A tryptophan lies on one of the strands of insulin-like growth factor-binding protein 7, our target, with a tyrosine and a leucine nearby. This hydrophobic patch and a loop bearing two aspartates frame the site for an 88-residue helical minibinder.

Target: MSLSSAPVIVTAPGEVYNVSGSQVYLSCEAVGVPTPVLTWKKVLSGKKRMELLPGDRDNLAIQTRGGPEKHEVTGWVLISPLTREEEGSYECHATNAKGEASAVGAIYLVESSDDIIKKGNGQTQADKPLGKLEEPHTHTLREVA

Starting binder: GPPATAEEQAAAQEIANEQVERAVREVRTYEEARALFLASIPELRRRMAALGFSEGLSSRVLNKIRIMLGMEFYVGRPRRELAARLAQ

Folding the sequences together gives this model.
């Protein structure tokens, strides 16, 4: 008989600030037994409606990692390039048979790189995430579109 | 085009996840992952057409795979966090 536990968010998404055209991500980590299923939603205007991600945006993808033996899952919302349409709140939601948990993060568009520092950015610009996708040497991927 | 249905979104995510996991398993560099992905496009499109995906949805899925591969091979923090967890 194995013990089960409701999901717990152990790493919540934070607030991310960056300029138009940049690449950003939010991350979320949950634990639970059985390993939780992790989903993302974007809060739409009016705050009563939420869009299940990844949705139909060309520039937004979801990635998830984790396995049943570790009882943990990590998820990411990946955005490249960032536009005004991606501003707002994002909910990370973890579920299993024993319950559910959620946490909210946010993405904010700023007008210049100087404003990133003033807004207390904690998760952007470290390694220019996703920036290599936009390098000229990766233009062969444009043939996909 | 019309929004993807919930069933289409789930199938699309599975296809994208499989391609990314194939790259992580089979290659080491972004250039290799890009080459593998480009070579896979005809099969990916055939699979998506067999599932009834519109051309618009299929193109979006391919673009999302491109973004996800960049995360796996160029982006530091999520990839480093995943690699560290796998090493334990």
């Amino acid at each position: 008989m194995s013990l089960s536990s409701a999901p717990v968010i152990v790493t919540a998404p934070g607030e991310v600030y960056n300029v138009s055209g940049s690449q950003v991500y939010l991350s979320c980590e949950a634990v639970g037994v059985p390993t939780p299923v992790l989903t993302w939603k974007k809060v739409l205007s009016g705050k009563k409606r939420m869009e299940l991600l990844p949705g139909d945006r060309d520039n937004l993808a979801i990635q998830t990692r984790g396995g049943p033996e570790k009882h943990e899952v990590t998820g990411w919302v990946l955005i490249s390039p960032l536009t005004r349409e991606e501003e707002g709140s994002y909910e990370c939601h973890a579920t299993n048979a024993k319950g559910e948990a959620s946490a909210v993060g946010a993405i904010y568009l700023v007008e210049s790189s100087d404003d990133i520092i003033k807004k207390g950015n904690g998760q952007t610009q470290a390694d220019k995430p996703l920036g290599k996708l936009e390098e000229p040497h990766t233009h062969t991927l444009r043939e996909v579109a | 085009g019309p929004p993807a249905t919930a069933e289409e979104q789930a199938a699309a995510q599975e296809i994208a996840n499989e391609q990314v996991e194939r790259a992580v398993r089979e290659v080491r560099t972004y250039e290799e992952a890009r080459a593998l992905f480009l070579a896979s496009i005809p099969e990916l499109r055939r699979r998506m057409a067999a599932l009834g995906f519109s051309e618009g949805l299929s193109s979006r899925v391919l673009n999302k795979i491109r973004i996800m591969l960049g995360m796996e091979f160029y982006v530091g923090r999520p990839r480093r966090e995943l690699a560290a967890r796998l090493a334990q």

Every structure and outcome here comes from computer prediction, with nothing measured in an experiment. Each variant mutates the incumbent, the best binder so far, and is compared with it.

## Variant 1: Arg60Ile

Arg60, on binder helix 3, lies against target Asp56 and Asp58, forming a salt bridge and a backbone hydrogen bond with Asp56. With isoleucine, the design is far more likely to bind, by the model, and becomes the incumbent. The binder shifts, Ile60 touches both aspartates, and binder Lys64 gains a hydrogen bond to the target's Gly55 backbone. Fit may matter more here than charge pairing.

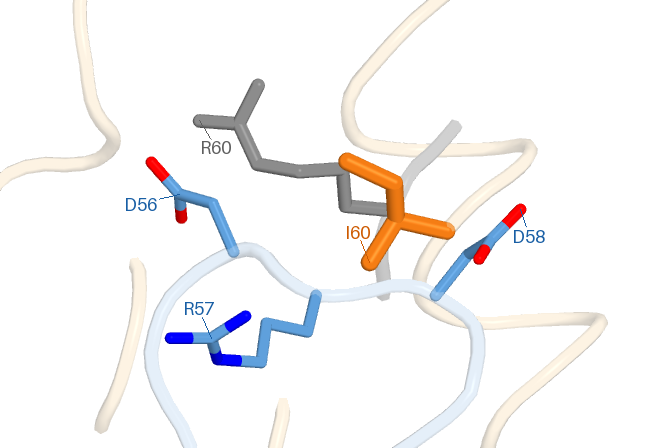
Arg60Ile beside target Asp56, Arg57 and Asp58, with the old side chain gray, the new one orange and target residues blue. Only one of the repeated predictions is pictured each time, with dashes for its possible hydrogen bonds; only those that persist from model to model count as bonds in the text.

## Variant 2: Gln13Leu/Tyr30Met

Gln13 on helix 1 hydrogen-bonds to the backbone of target Ile62, while Tyr30 on helix 2 rests on target Leu133. The pair is predicted to be strongly deleterious. Both replacements only graze those partners. Leucine cannot supply the hydrogen bond, but either mutation could be responsible.

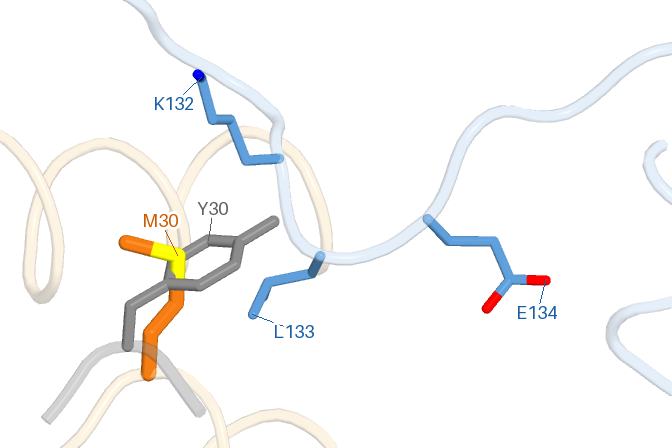
Tyr30Met near target Lys132, Leu133 and Glu134.

## Variant 3: Pro3Asn

Pro3, in the binder's opening loop, brushes target Asp56. Asparagine is predicted to be harmful. Its contact is equally faint, though the binder shifts. Proline's rigidity may help hold this loop.

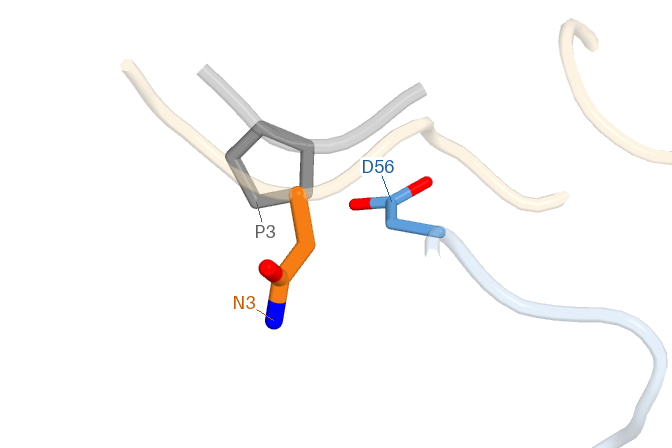
Pro3Asn near target Asp56.

## Variant 4: Lys64Val/Ile67Ser

On helix 3, Lys64 hydrogen-bonds to the target backbone at Gly55, Arg57 and Leu60, and Ile67 nestles among target Asn59, Ala61, Leu78 and Ser80. The model finds this variant far less likely to bind and cannot place it reliably. Polar anchoring and hydrophobic packing probably both suffer, but their costs cannot be separated.

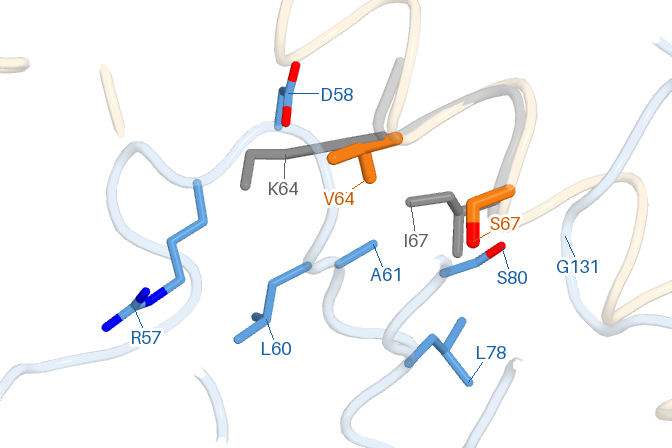
Lys64Val/Ile67Ser overlaid on the incumbent's pose, near target Arg57, Leu60, Ala61, Leu78 and Ser80.

## Variant 5: Ile60Phe

Ile60 sits against target Asp56 and Asp58. Phenylalanine is predicted to be very harmful, and no dependable binding arrangement emerges. Its ring may be too bulky for this loop.

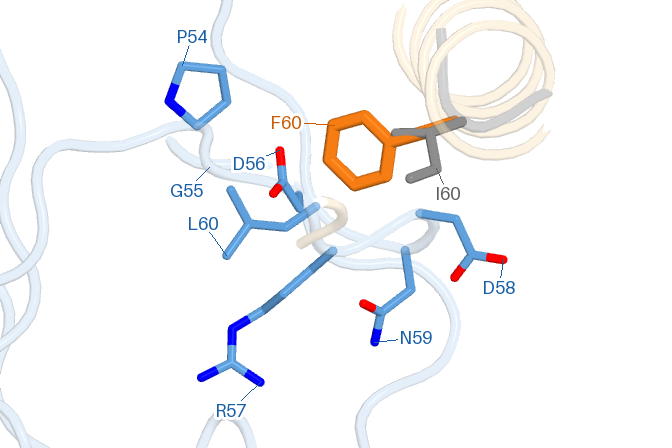
Ile60Phe overlaid on the incumbent's pose, beside target Pro54 through Leu60.

## Variant 6: Asn63Arg

Asn63 on helix 3 touches target Asp58. Arginine makes binding less likely, by the model. It forms a salt bridge with that aspartate, but the binder moves and loses contacts with target Gly131 and Leu133. The rearrangement perhaps costs more than the charge pair returns.

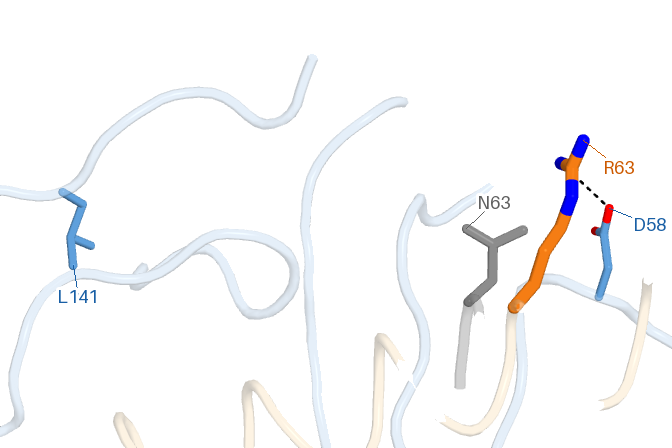
Asn63Arg with target Asp58 and Leu141.

## Variant 7: Ile60Ala

This mutation shortens the side chain resting on target Asp56 and Asp58. The predicted effect is severely deleterious, and the binder's placement becomes uncertain. A methyl group probably offers the loop too little surface.

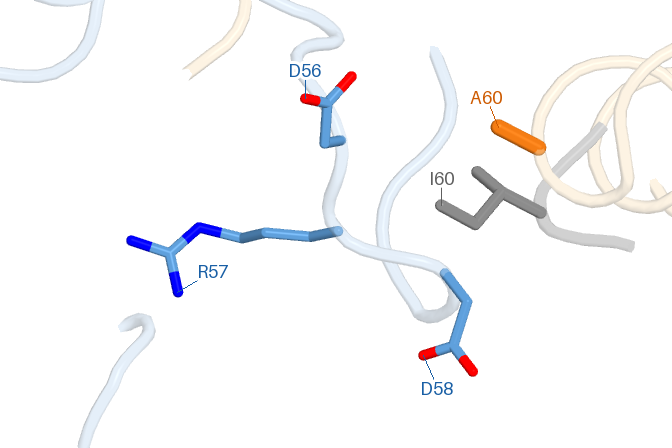
Ile60Ala overlaid on the incumbent's pose, beside target Asp56, Arg57 and Asp58.

## Variant 8: Leu57Phe/Gly76Glu

Neither Leu57 nor Gly76, both on helix 3, contacts the target consistently. Together the mutations are predicted to be beneficial, and both are carried forward. Phe57 grazes target Asp56, Glu76 lies against target Trp76, and binder Gln9 gains hydrogen bonds to the aspartate loop. The broader interface may explain the gain, though neither mutation can be credited alone.

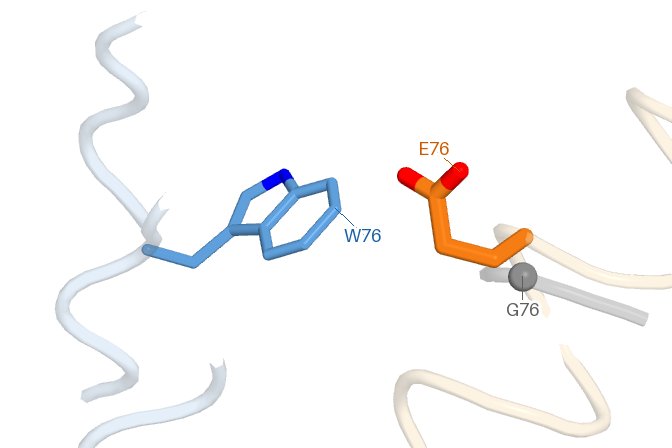
Gly76Glu beside target Trp76.

## Variant 9: Arg34Ile/Arg79Trp

Arg34 on helix 2 contacts target Leu133, and Arg79 on helix 3 just reaches target Tyr25. The combination is predicted to be neutral, so the incumbent stays. Ile34 has no consistent partner and Trp79 only skims target Asp127, suggesting that both positions are peripheral.

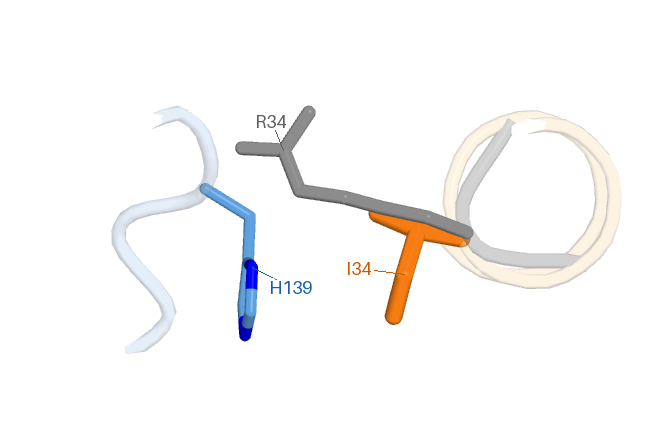
Arg34Ile near target His139, with the incumbent overlaid on the variant's pose.

## Variant 10: Gln9Tyr

Gln9 on helix 1 hydrogen-bonds to target Asp56 and the backbone of target Gly55. By the model, the tyrosine variant is less likely to bind. The ring touches both residues without those bonds, and binder Ala4 loses its backbone bond to Asp56. A slender amide seems better suited to this polar loop.

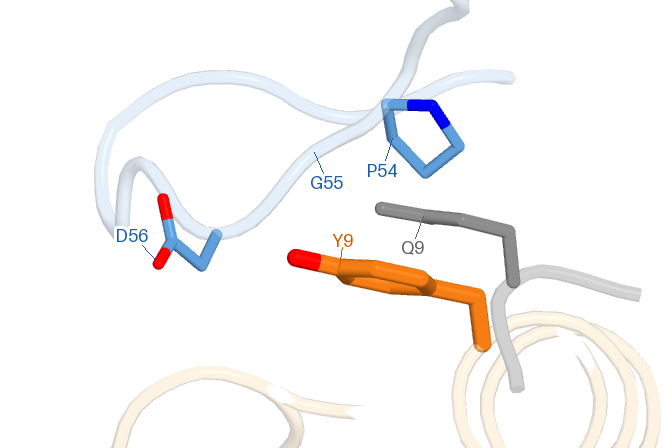
Gln9Tyr beside target Pro54, Gly55 and Asp56.

## Variant 11: Met71Phe

Met71 on helix 3 covers the target's hydrophobic patch of Tyr25, Trp76 and Leu78. Phenylalanine is predicted to be helpful and joins the incumbent. It touches the same three residues, so the gain plausibly comes from a rigid ring fitting this aromatic surface better than a flexible chain.

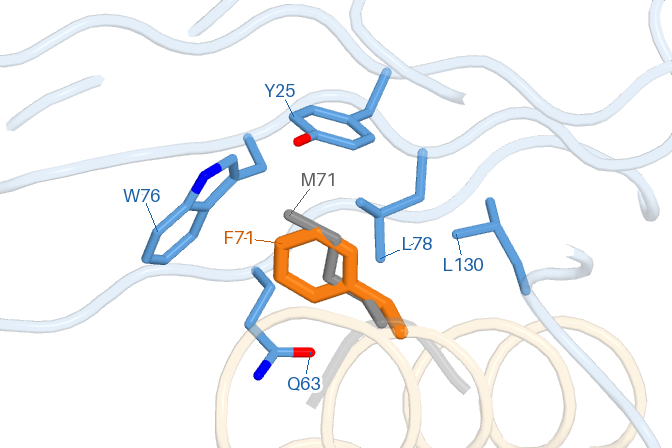
Met71Phe among target Tyr25, Trp76 and Leu78.

## Variant 12: Glu72Asn

Glu72 on helix 3 hydrogen-bonds to target Gln63 and forms a salt bridge with target Arg65. Asparagine is predicted to be harmless, but is not adopted. The hydrogen bond survives without the salt bridge, which appears dispensable in this design.

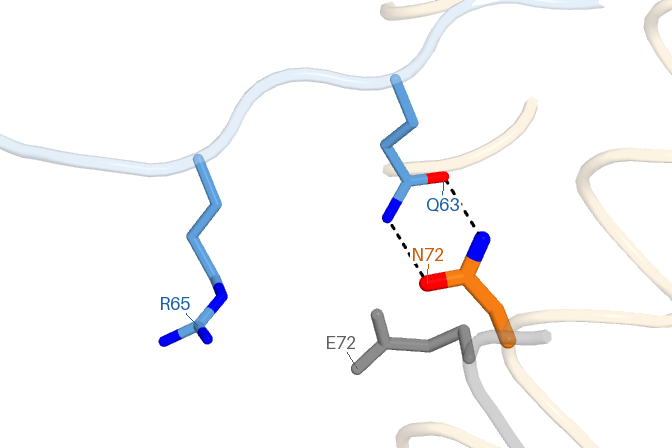
Glu72Asn with target Gln63 and Arg65.

## Variant 13: Ile60Trp

The incumbent's Ile60 still lies against target Asp56 and Asp58. Tryptophan leaves the design far less likely to bind, by the model. It adds hydrogen bonds to the loop, but the binder shifts, and its Ala4 and Gln9 lose their bonds to Asp56. A large residue can apparently gain local contacts while disturbing the wider fit.

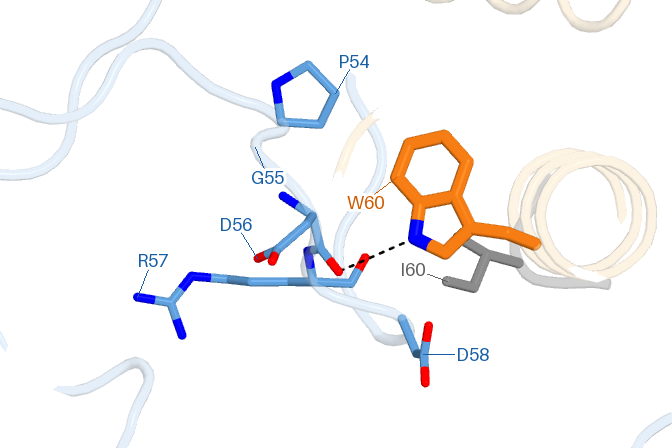
Ile60Trp beside target Pro54 through Asp58.

## Variant 14: Lys64Arg

Besides bonding to the target backbone, Lys64 leans on target Ala61. The prediction for arginine is neutral, and lysine stays. Arg64 keeps the Ala61 contact and the bond to target Gly55, and also reaches target Pro54. Another long hydrogen-bond donor seems an adequate substitute.

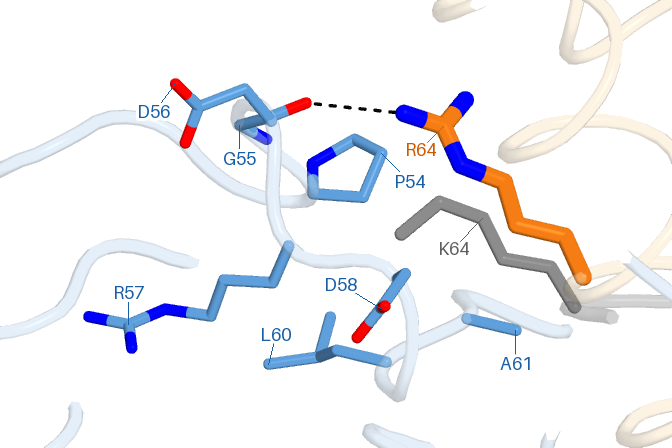
Lys64Arg near target Pro54, Gly55 and Ala61.

## Variant 15: Lys64Leu

Here a hydrocarbon replaces the side chain that bonds to target Gly55, Arg57 and Leu60. The mutation is predicted to be highly deleterious. Leu64 touches target Asp58 and Ala61, but its side chain cannot donate hydrogen bonds, probably leaving backbone carbonyls covered and unsatisfied.

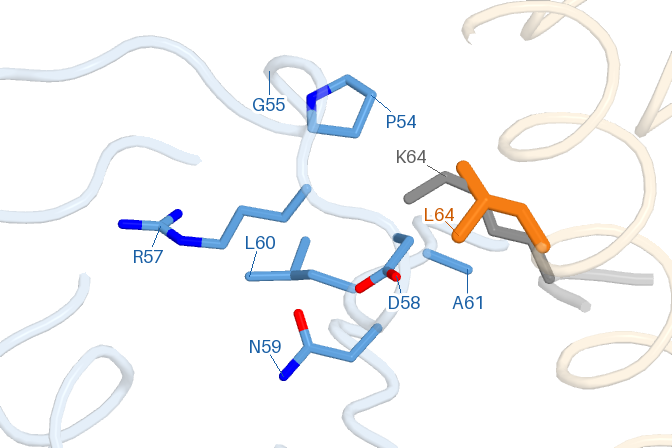
Lys64Leu near target Gly55, Arg57, Asp58, Leu60 and Ala61.

## Variant 16: Tyr74Ile

Tyr74 on helix 3 has no lasting contact with the target. With isoleucine, the model finds binding about as likely, and the incumbent stands. Ile74 also lacks a regular partner, which probably explains the tolerance.

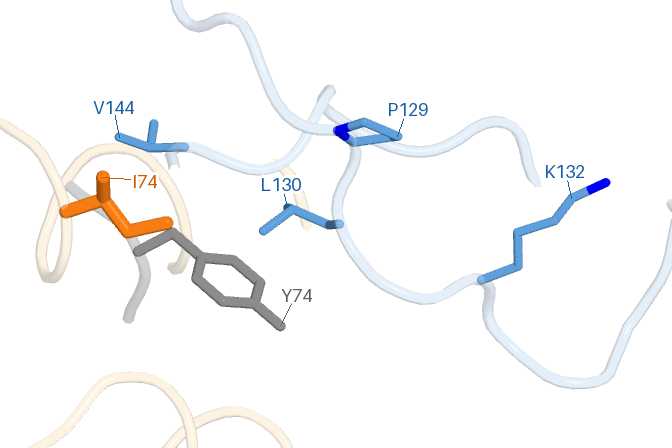
Tyr74Ile with target Pro129, Leu130, Lys132 and Val144.

## Variant 17: Lys64Gln

This mutation removes the charge from the lysine that grips the target backbone. Glutamine is predicted to be neutral and is not carried forward. It hydrogen-bonds to the backbone of target Arg57 and Leu60 and touches target Pro54 and Ala61. Set beside leucine, this suggests that hydrogen-bond donation matters more than positive charge.

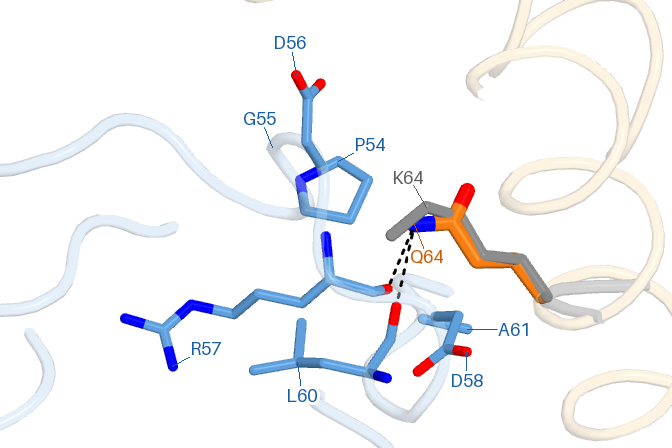
Lys64Gln near target Pro54, Arg57, Leu60 and Ala61.

## Variant 18: Ile67Trp

Ile67 fills the space among target Asn59, Ala61, Leu78 and Ser80. Tryptophan is predicted to be very harmful. It trades target Leu78 for Ile79 as the binder moves, and binder Ala4, Ile60 and Lys64 each lose contact with part of the aspartate loop. The indole is probably too large to let the helix seat as before.

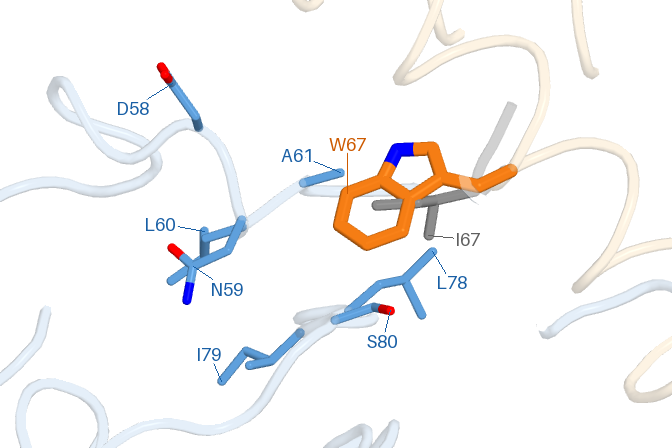
Ile67Trp among target Asn59, Ala61, Leu78, Ile79 and Ser80.

## What the target asks of a binder

The best design is variant 11, carrying Leu57Phe/Arg60Ile/Met71Phe/Gly76Glu. By the model, it is far more likely to bind than the starting binder, and its interface is confidently predicted.

Final binder: GPPATAEEQAAAQEIANEQVERAVREVRTYEEARALFLASIPELRRRMAALGFSEGFSSIVLNKIRIMLGFEFYVERPRRELAARLAQ

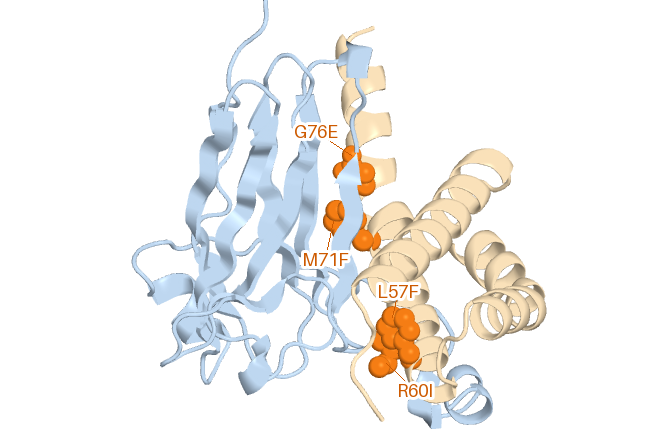
The final complex, with the target pale blue, the binder pale orange and side chains that differ from the start as orange spheres.

The predictions favor an interface carried by binder helix 3. Position 60 does best with a medium-sized hydrophobic residue, isoleucine, even against an acidic loop. Position 64 calls for a long hydrogen-bond donor that reaches the target backbone, whether lysine, arginine or glutamine. Over the strands, isoleucine suits position 67, and phenylalanine at 71 suits the hydrophobic patch.

Around this core, the predictions favor keeping binder Pro3 and Gln9, along with Gln13/Tyr30 and Phe57/Glu76, each tested only as a pair. They disfavor alanine, arginine or large rings at 60, arginine at 63, a purely hydrophobic side chain at 64 and tryptophan at 67. In these models, an extra salt bridge or hydrogen bond seems to count for less than a well-seated helix.